Nanobody design against a putative pre-16S rRNA nuclease

The target was a putative pre-16S rRNA nuclease from a Planctomycetota bacterium.

Target sequence: MTVPGAVLAIDHGTRRTGFALADALRITSEPLTTFHGEGDGDELLDFIDDLLADRQVSVIVVGQPLNMDGTAGPRAKNVAEFCERLCARFPGPELALVDERLSTKEAESRLVEAGHTGQDRKDRRDSWSAMVLLEDWLQTQ

Starting nanobody, numbered sequentially rather than by an antibody scheme: QVQLVESGGGLVQAEGSLRLSCLVSGDFFEYFILGWYRQAPGKQREFVARIIGDRSIYYADSVRGRFTISKDNSKKTLYLQMGSLQPEDTAVYYCRLLLFREYWGQGTQVTVSS

Predicted starting complex, target first:
């Protein structure tokens, strides 16, 4: 017995929040969806509630947007506040943080390699960033 | 860098009490997600209690009502007050800080004799 449930990864943002999912076997990860709206509002938490309702998520992974020199800036503080609200609303799943300093760049590179361009690439960027975060977390498990 | 040092473990009789402490070296931020976990021999590490900032506290069902998590910001210390201890609570107890990465203490042994 090694893996007790699915993993939801979140690339939190002020206006857009990306999601990716690994099922309970945790063999592969897939981009899931993007929430368009304020990152500090209840609507985002309601959206997450809907995502969790159909799944047995045991871990939520959130990207931590450190500065490139490893220091925490205002964005990292916003994520910490988001994590506080997330854990208060959804106390069951474990919360993990993953360094996201290069995840957006990696996601852009993968989208280009897969042939996505223009607006299509922009529309997918946030969920693919969450997928990169999820893959990084899975590799450390 | 952050370091966590647990203390307060020991041997105690069933129905007894202990208070565990976890000293956090480094800046003690309001937004730290702090918690206690435990691991009995041969078992997976399991969640015990979590405090998030100053507002949100959550307990595992197995300890709810018997354990109290708290912190003292001025002392940079996380606490776990454990009451009504049972032999099933025997484990190494770890404090965990979640900020940019997971940070774990070395653990403190709690042994509850019947």
């Amino acid at each position: 017995m090694t893996v007790p449930g699915a993993v939801l990864a979140i690339d939190h943002g002020t206006r857009r929040t990306g999601f990716a999912l690994a099922d309970a076997l945790r063999i592969t990860s897939e981009p899931l969806t993007t929430f368009h709206g304020e990152g500090d509002g209840d609507e985002l938490l309601d959206f997450i509630d809907d995502l969790l309702a159909d799944r047995q998520v045991s871990v939520i992974v959130v990207g931590q947007p450190l500065n490139m020199d490893g220091t925490a800036g205002p964005r990292a503080k916003n994520v910490a506040e988001f994590c506080e609200r997330l854990c208060a609303r959804f106390p069951g799943p474990e919360l993990a943080l993953v360094d996201e300093r290069l995840s957006t760049k990696e996601a852009e590179s993968r989208l280009v390699e897969a042939g996505h361009t223009g607006q299509d690439r922009k529309d997918r960027r946030d969920s693919w960033s969450a997928m990169v975060l999820l893959e990084d977390w899975l590799q450390t498990q | 860098q952050v370091q966590l040092v647990e203390s307060g473990g020991g041997l105690v009789q069933a129905e007894g009490s202990l208070r565990l402490s976890c000293l956090v070296s480094g800046d003690f931020f309001e937004y730290f997600i702090l918690g206690w976990y435990r691991q009995a021999p041969g078992k997976q590490r399991e969640f015990v209690a979590r405090i998030i900032g100053d507002r949100s506290i959550y307990y595992a069902d197995s300890v709810r009502g018997r354990f109290t998590i708290s912190k003292d910001n001025s002392k940079k210390t996380l606490y776990l007050q454990m009451g009504s201890l049972q032999p099933e609570d025997t484990a190494v107890y770890y404090c965990r800080l979640l900020l940019f990465r997971e940070y774990w203490g070395q653990g403190t042994q709690v042994t509850v004799s019947s």

All structures and binding outcomes described here were predicted by a model, and none was measured.

Round 1. The edit F100L replaced a CDR3 phenylalanine that lay against target L66 and A72. The variant ranked far worse than the starting design and was dropped. The model could not place it reliably on the target, which suggested that leucine was a poor substitute for the broad, flat surface of an aromatic ring.

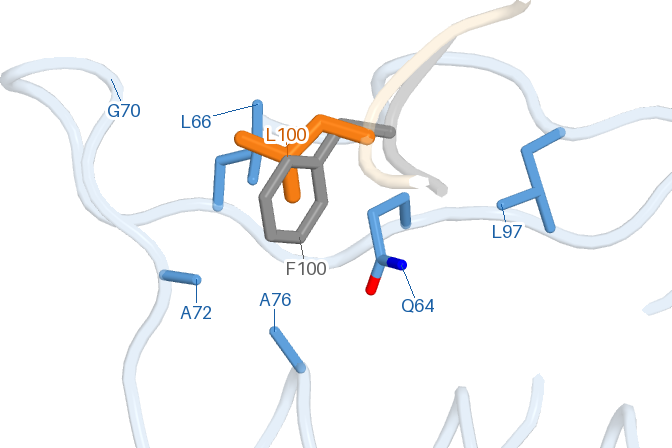
F100L overlaid on the earlier pose near target L66 and A72, with the old side chain gray, the new one orange and target residues blue. In every panel, a dashed line is a polar contact in that particular model; the text goes by what most predictions agree on, which may be fewer bonds.

Round 2. Y31V changed a CDR1 tyrosine that had no consistent contact with the target. By the model, this design was much less likely to bind, and Y31 stayed. No dependable binding arrangement emerged, and the starting contacts did not explain the loss.

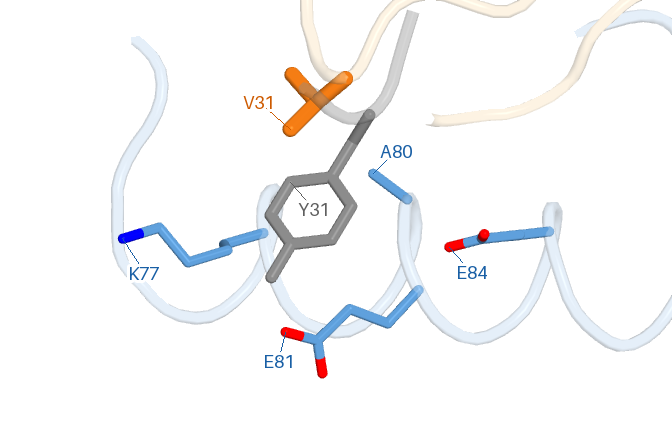
Y31V overlaid on the earlier pose, with target K77, A80, E81 and E84.

Round 3. F28I altered another CDR1 residue without a regular target partner. It ranked better and became the best design so far. I28 made no lasting contact either, but binder I33 now met target C87 and binder Y58 met target G92, while binder F100 left target L66. The benefit was probably indirect, through a change in how the loops sat.

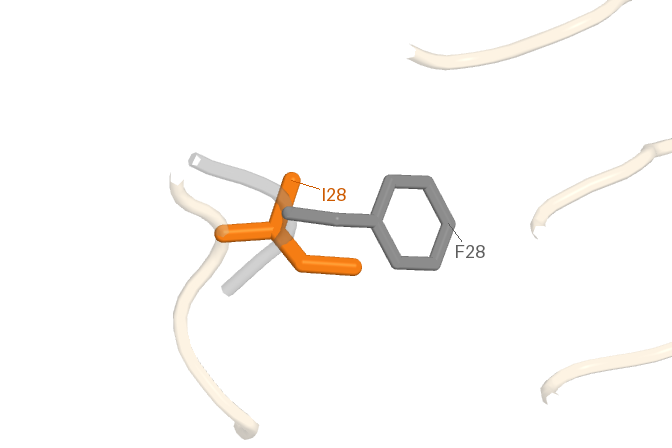
F28I, with no target residue near enough to be drawn.

Round 4. R96F removed a CDR3 arginine that formed a salt bridge with target E94 and a hydrogen bond to the backbone of target L95. The design ranked far worse and was discarded. Its position on the target was uncertain, plausibly because phenylalanine offers neither the charge nor the hydrogen-bond donors that suited this strand.

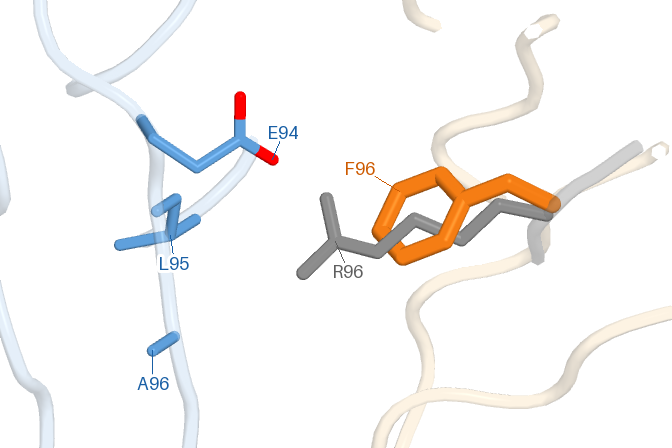
R96F superimposed on the earlier pose beside target E94, L95 and A96.

Round 5. Y31A/Y58S shortened two binder tyrosines: Y31, which by now rested on target A80 and E81, and Y58 in CDR2, which covered target P91 and G92. The model judged binding much less likely, and neither edit was kept. It found no convincing pose. Loss of either ring could have been responsible, and their effects could not be separated.

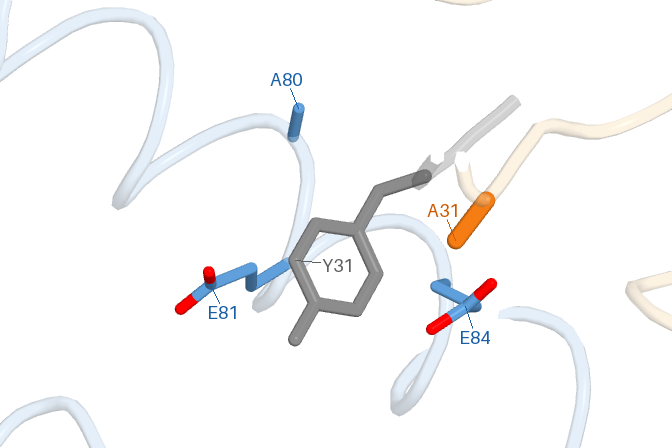
Y31A with target A80, E81 and E84.

Round 6. F29L changed a CDR1 phenylalanine that did not steadily touch the target. The variant ranked worse and was set aside. L29 likewise had no stable partner; binder I33 gained target C83, while binder Y31 lost target A80. F29 may have helped support the loop that presented Y31.

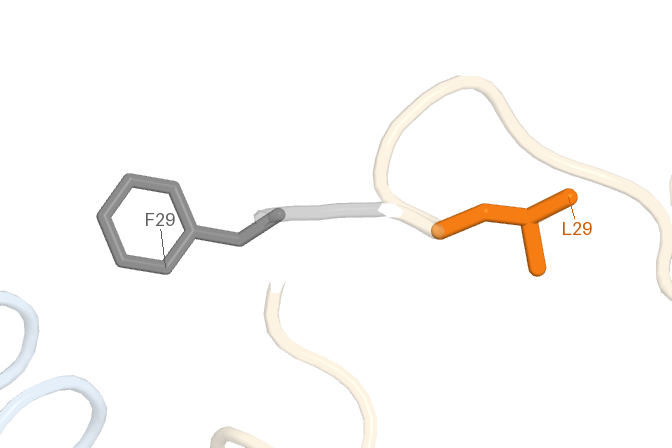
F29L with the earlier binder overlaid on the new pose and no target residue in range.

Round 7. Y31N/G53R replaced the tyrosine on target A80 and E81, along with a CDR2 glycine whose backbone hydrogen-bonded to target E84. The pair ranked far worse and was rejected. R53 lay against E84 and formed a salt bridge with it, N31 only grazed that residue, and binder Y58 lost target G92. The new charge pair apparently could not offset losing the ring, the glycine's backbone freedom, or both.

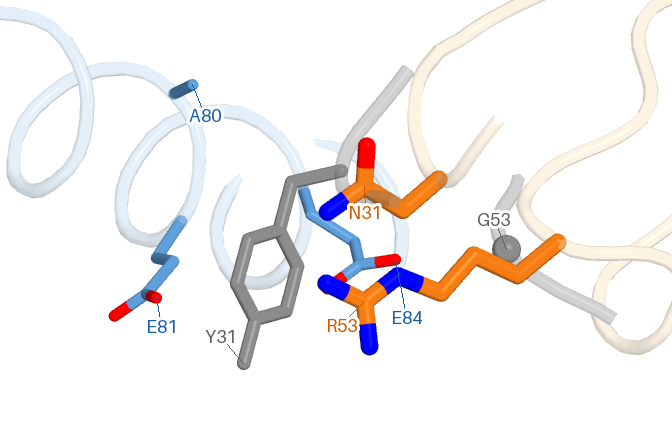
Y31N/G53R beside target A80, E81 and E84.

Round 8. F32L edited a CDR1 residue in marginal contact with target E84. Binding became much less likely, by the model, so F32 was retained. The variant had no reliable placement. So slight a contact did not account for the drop, which may instead have reflected how leucine's shape fitted the loop.

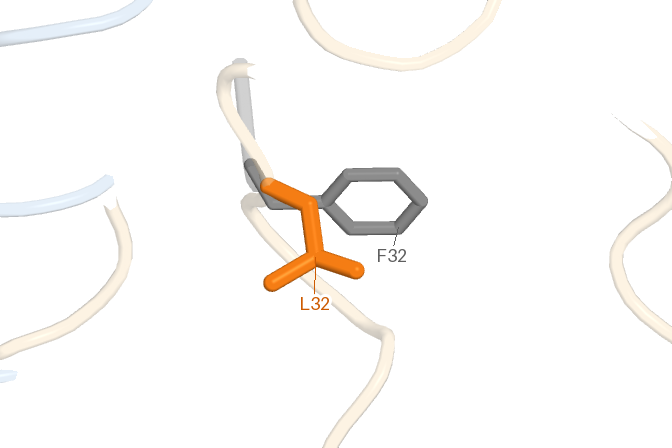
F32L, with no target residue close enough to appear.

Round 9. L98Y replaced a CDR3 leucine that nestled against target L95 and L97. It ranked far worse than the best design so far and was not kept. The model could not settle on a complex, and a larger ring with a polar tip probably suited this hydrophobic patch poorly.

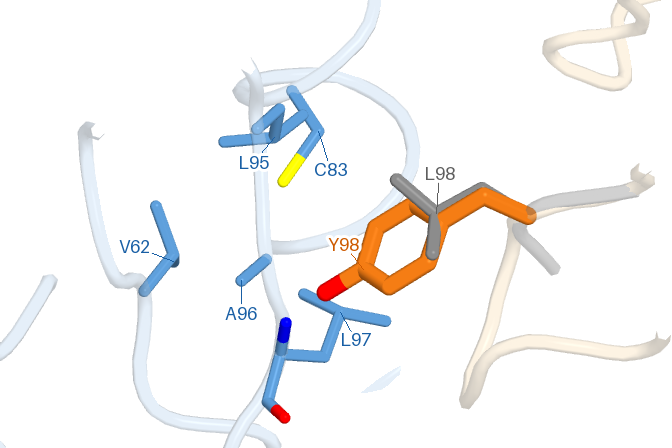
L98Y overlaid on the earlier pose among target V62, C83, L95, A96 and L97.

Round 10. L98M put methionine in place of the same leucine on target L95 and L97. This design also ranked far worse, and L98 remained. Again the pose was uncertain. Together, the two edits suggested that the site favored leucine's compact, branched shape and that hydrophobicity alone was insufficient.

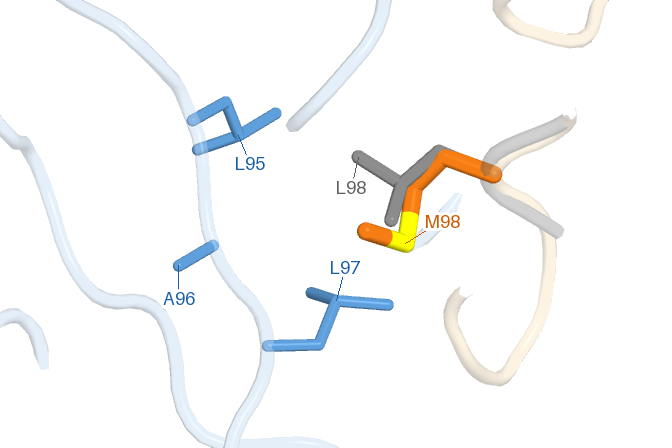
L98M overlaid on the earlier pose next to target L95, A96 and L97.

Round 11. F100Y added a hydroxyl to the CDR3 ring, which at this stage contacted target A72, A76, K77 and A80. The ranking was essentially unchanged, and the best design so far stood. Y100 kept all four contacts and its backbone hydrogen-bonded to target Q64, while binder I33 gained target C83. Set beside F100L, this implied that the ring mattered and the hydroxyl was tolerated.

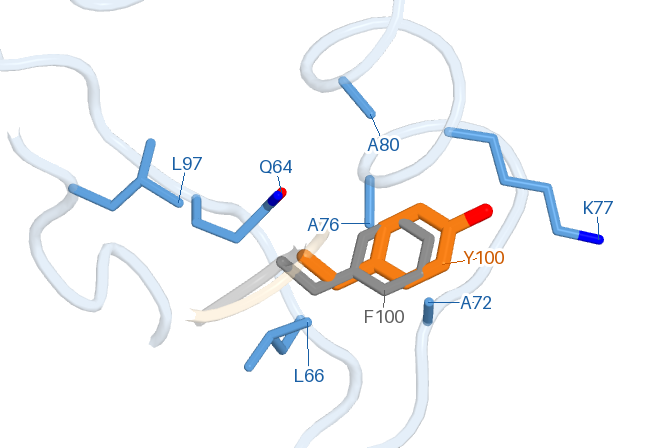
F100Y with target residues including Q64, A72, A76, K77 and A80.

Round 12. Y31W enlarged the CDR1 ring lying on target A80 and E81. The model rated the variant less likely to bind, and it was dropped. W31 held no consistent target contact, although binder I33 reached target C83 and the backbone of binder L99 hydrogen-bonded to target Q64. Aromatic character alone seemed insufficient at a position where smaller replacements had also fared badly.

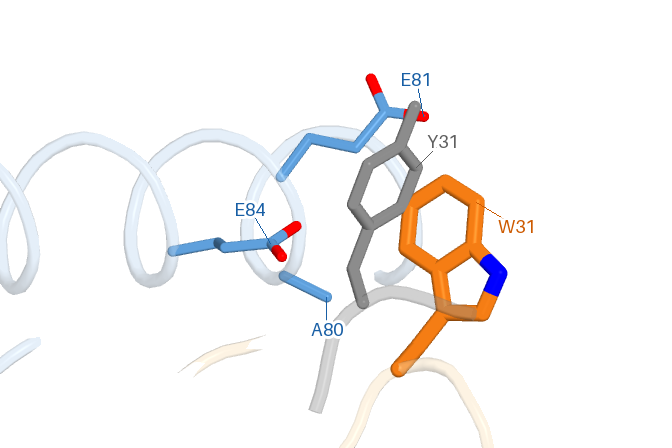
Y31W near target A80, E81 and E84.

Round 13. F32V/F100Y changed both the residue that brushed target E84 and the ring on target A72, A76, K77 and A80. The combination ranked better, and both edits were carried forward. V32 still only skimmed E84, Y100 retained the four contacts, and binder I33 gained target C83, as it had in some poorer variants. Since F100Y alone had been neutral, F32V probably contributed, by itself or jointly with it, but the contacts did not show how.

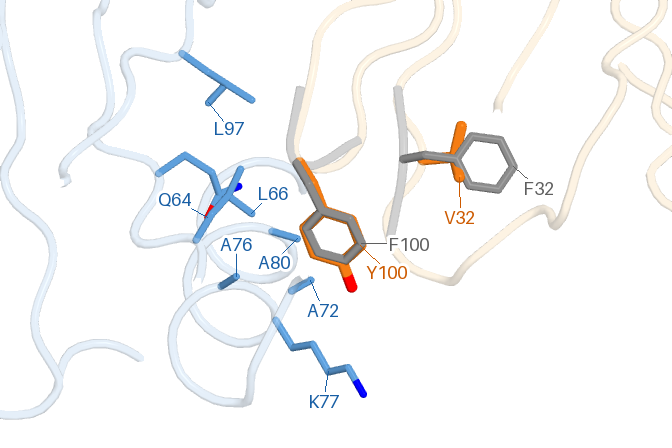
F32V/F100Y with target residues including Q64, A72, A76, K77 and A80.

Round 14. I52F/E102D altered a CDR2 isoleucine seated on target E84, C87 and A88, and a CDR3 glutamate with no persistent target contact. By the model, the result was much less likely to bind, and both edits were discarded. No trustworthy pose was obtained, and this round alone could not assign the loss to either edit.

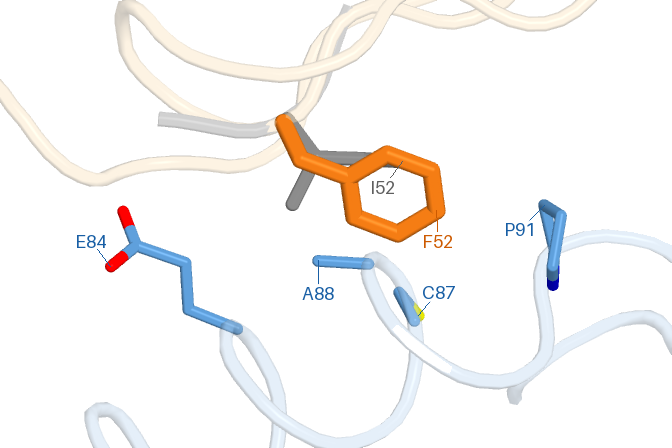
I52F from the double edit, overlaid on the earlier pose near target E84, C87, A88 and P91.

Round 15. I52F was then made alone, replacing the isoleucine on target E84, C87 and A88. It ranked worse, and I52 was kept. F52 touched C87 and A88 but not E84, and binder S56 lost target A88. The ring probably fitted this helix less well than isoleucine did. The milder drop than in round 14 suggested that E102D had added a cost there.

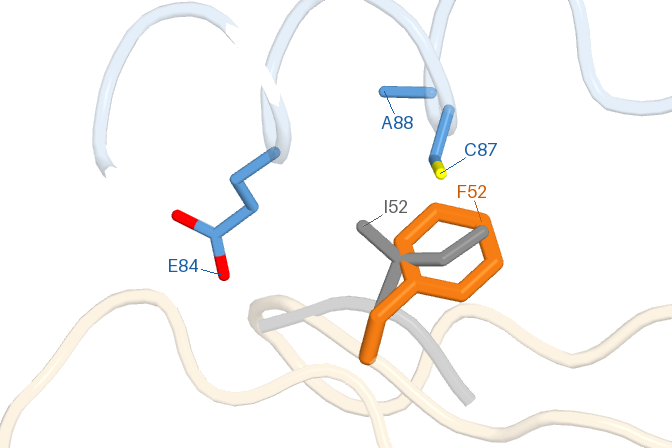
I52F alone, with target E84, C87 and A88.

Round 16. I33L swapped a CDR1 isoleucine on target C83 and C87 for its isomer. The model found this design more likely to bind, and it was adopted. L33 contacted target L95 instead, and binder V32 settled against target A80, C83 and E84. Binder Y31 lost target A80 and E81, and binder I52 lost target E84. Moving the side-chain branch appeared to let CDR1 engage both the helix and the strand.

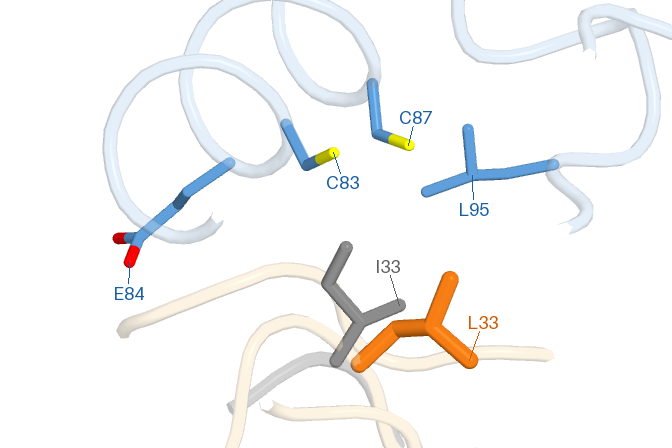
I33L among target C83, E84, C87 and L95.

The best design overall was that of round 16, which carried F28I/F32V/I33L/F100Y. It ranked far better than the start, and its interface was predicted with confidence.

Final sequence: QVQLVESGGGLVQAEGSLRLSCLVSGDIFEYVLLGWYRQAPGKQREFVARIIGDRSIYYADSVRGRFTISKDNSKKTLYLQMGSLQPEDTAVYYCRLLLYREYWGQGTQVTVSS

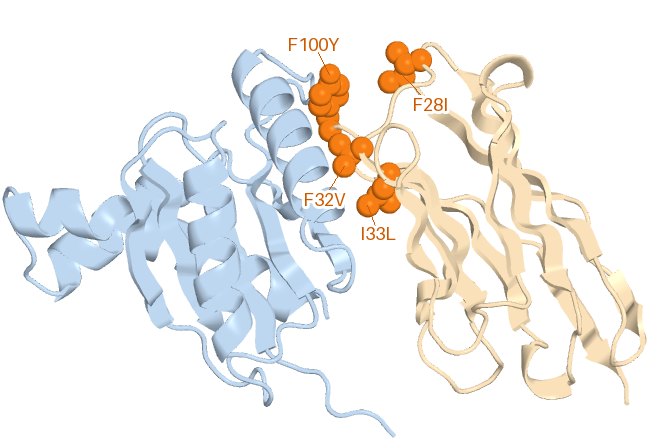
The whole final complex, with the target pale blue, the binder pale orange and side chains that differ from the start as orange spheres.

The predictions favored a binder that combined a polar anchor with closely fitted hydrophobic side chains. The anchor centered on target E94, which formed salt bridges with binder R50 and R96 and a hydrogen bond with binder Y37. Of these three, only R96 was edited, and the result favored keeping arginine. Along the same strand, the model preferred binder L98 on target L95 and L97, and binder L33 on target L95. The target helix spanning A80 to A88 suited compact, branched side chains, namely binder V32 and I52.

Binder position 100 favored an aromatic ring, either phenylalanine or tyrosine, against target A72, A76, K77 and A80. Binder Y58 covered target P91 and G92, and binder R101 engaged target L66 and the backbone of G70, although neither was tested alone. In CDR1, the predictions favored I28, F29 and Y31 even without steady target contacts in the final complex.

The changes to avoid, by the model, were removing the binder's charge at 96, losing the ring at 100, introducing rings at 52 or 98, and replacing Y31. Even the mild hydrophobic edits L98M and F32L ranked far worse, and added contacts did not by themselves make predicted binding more likely.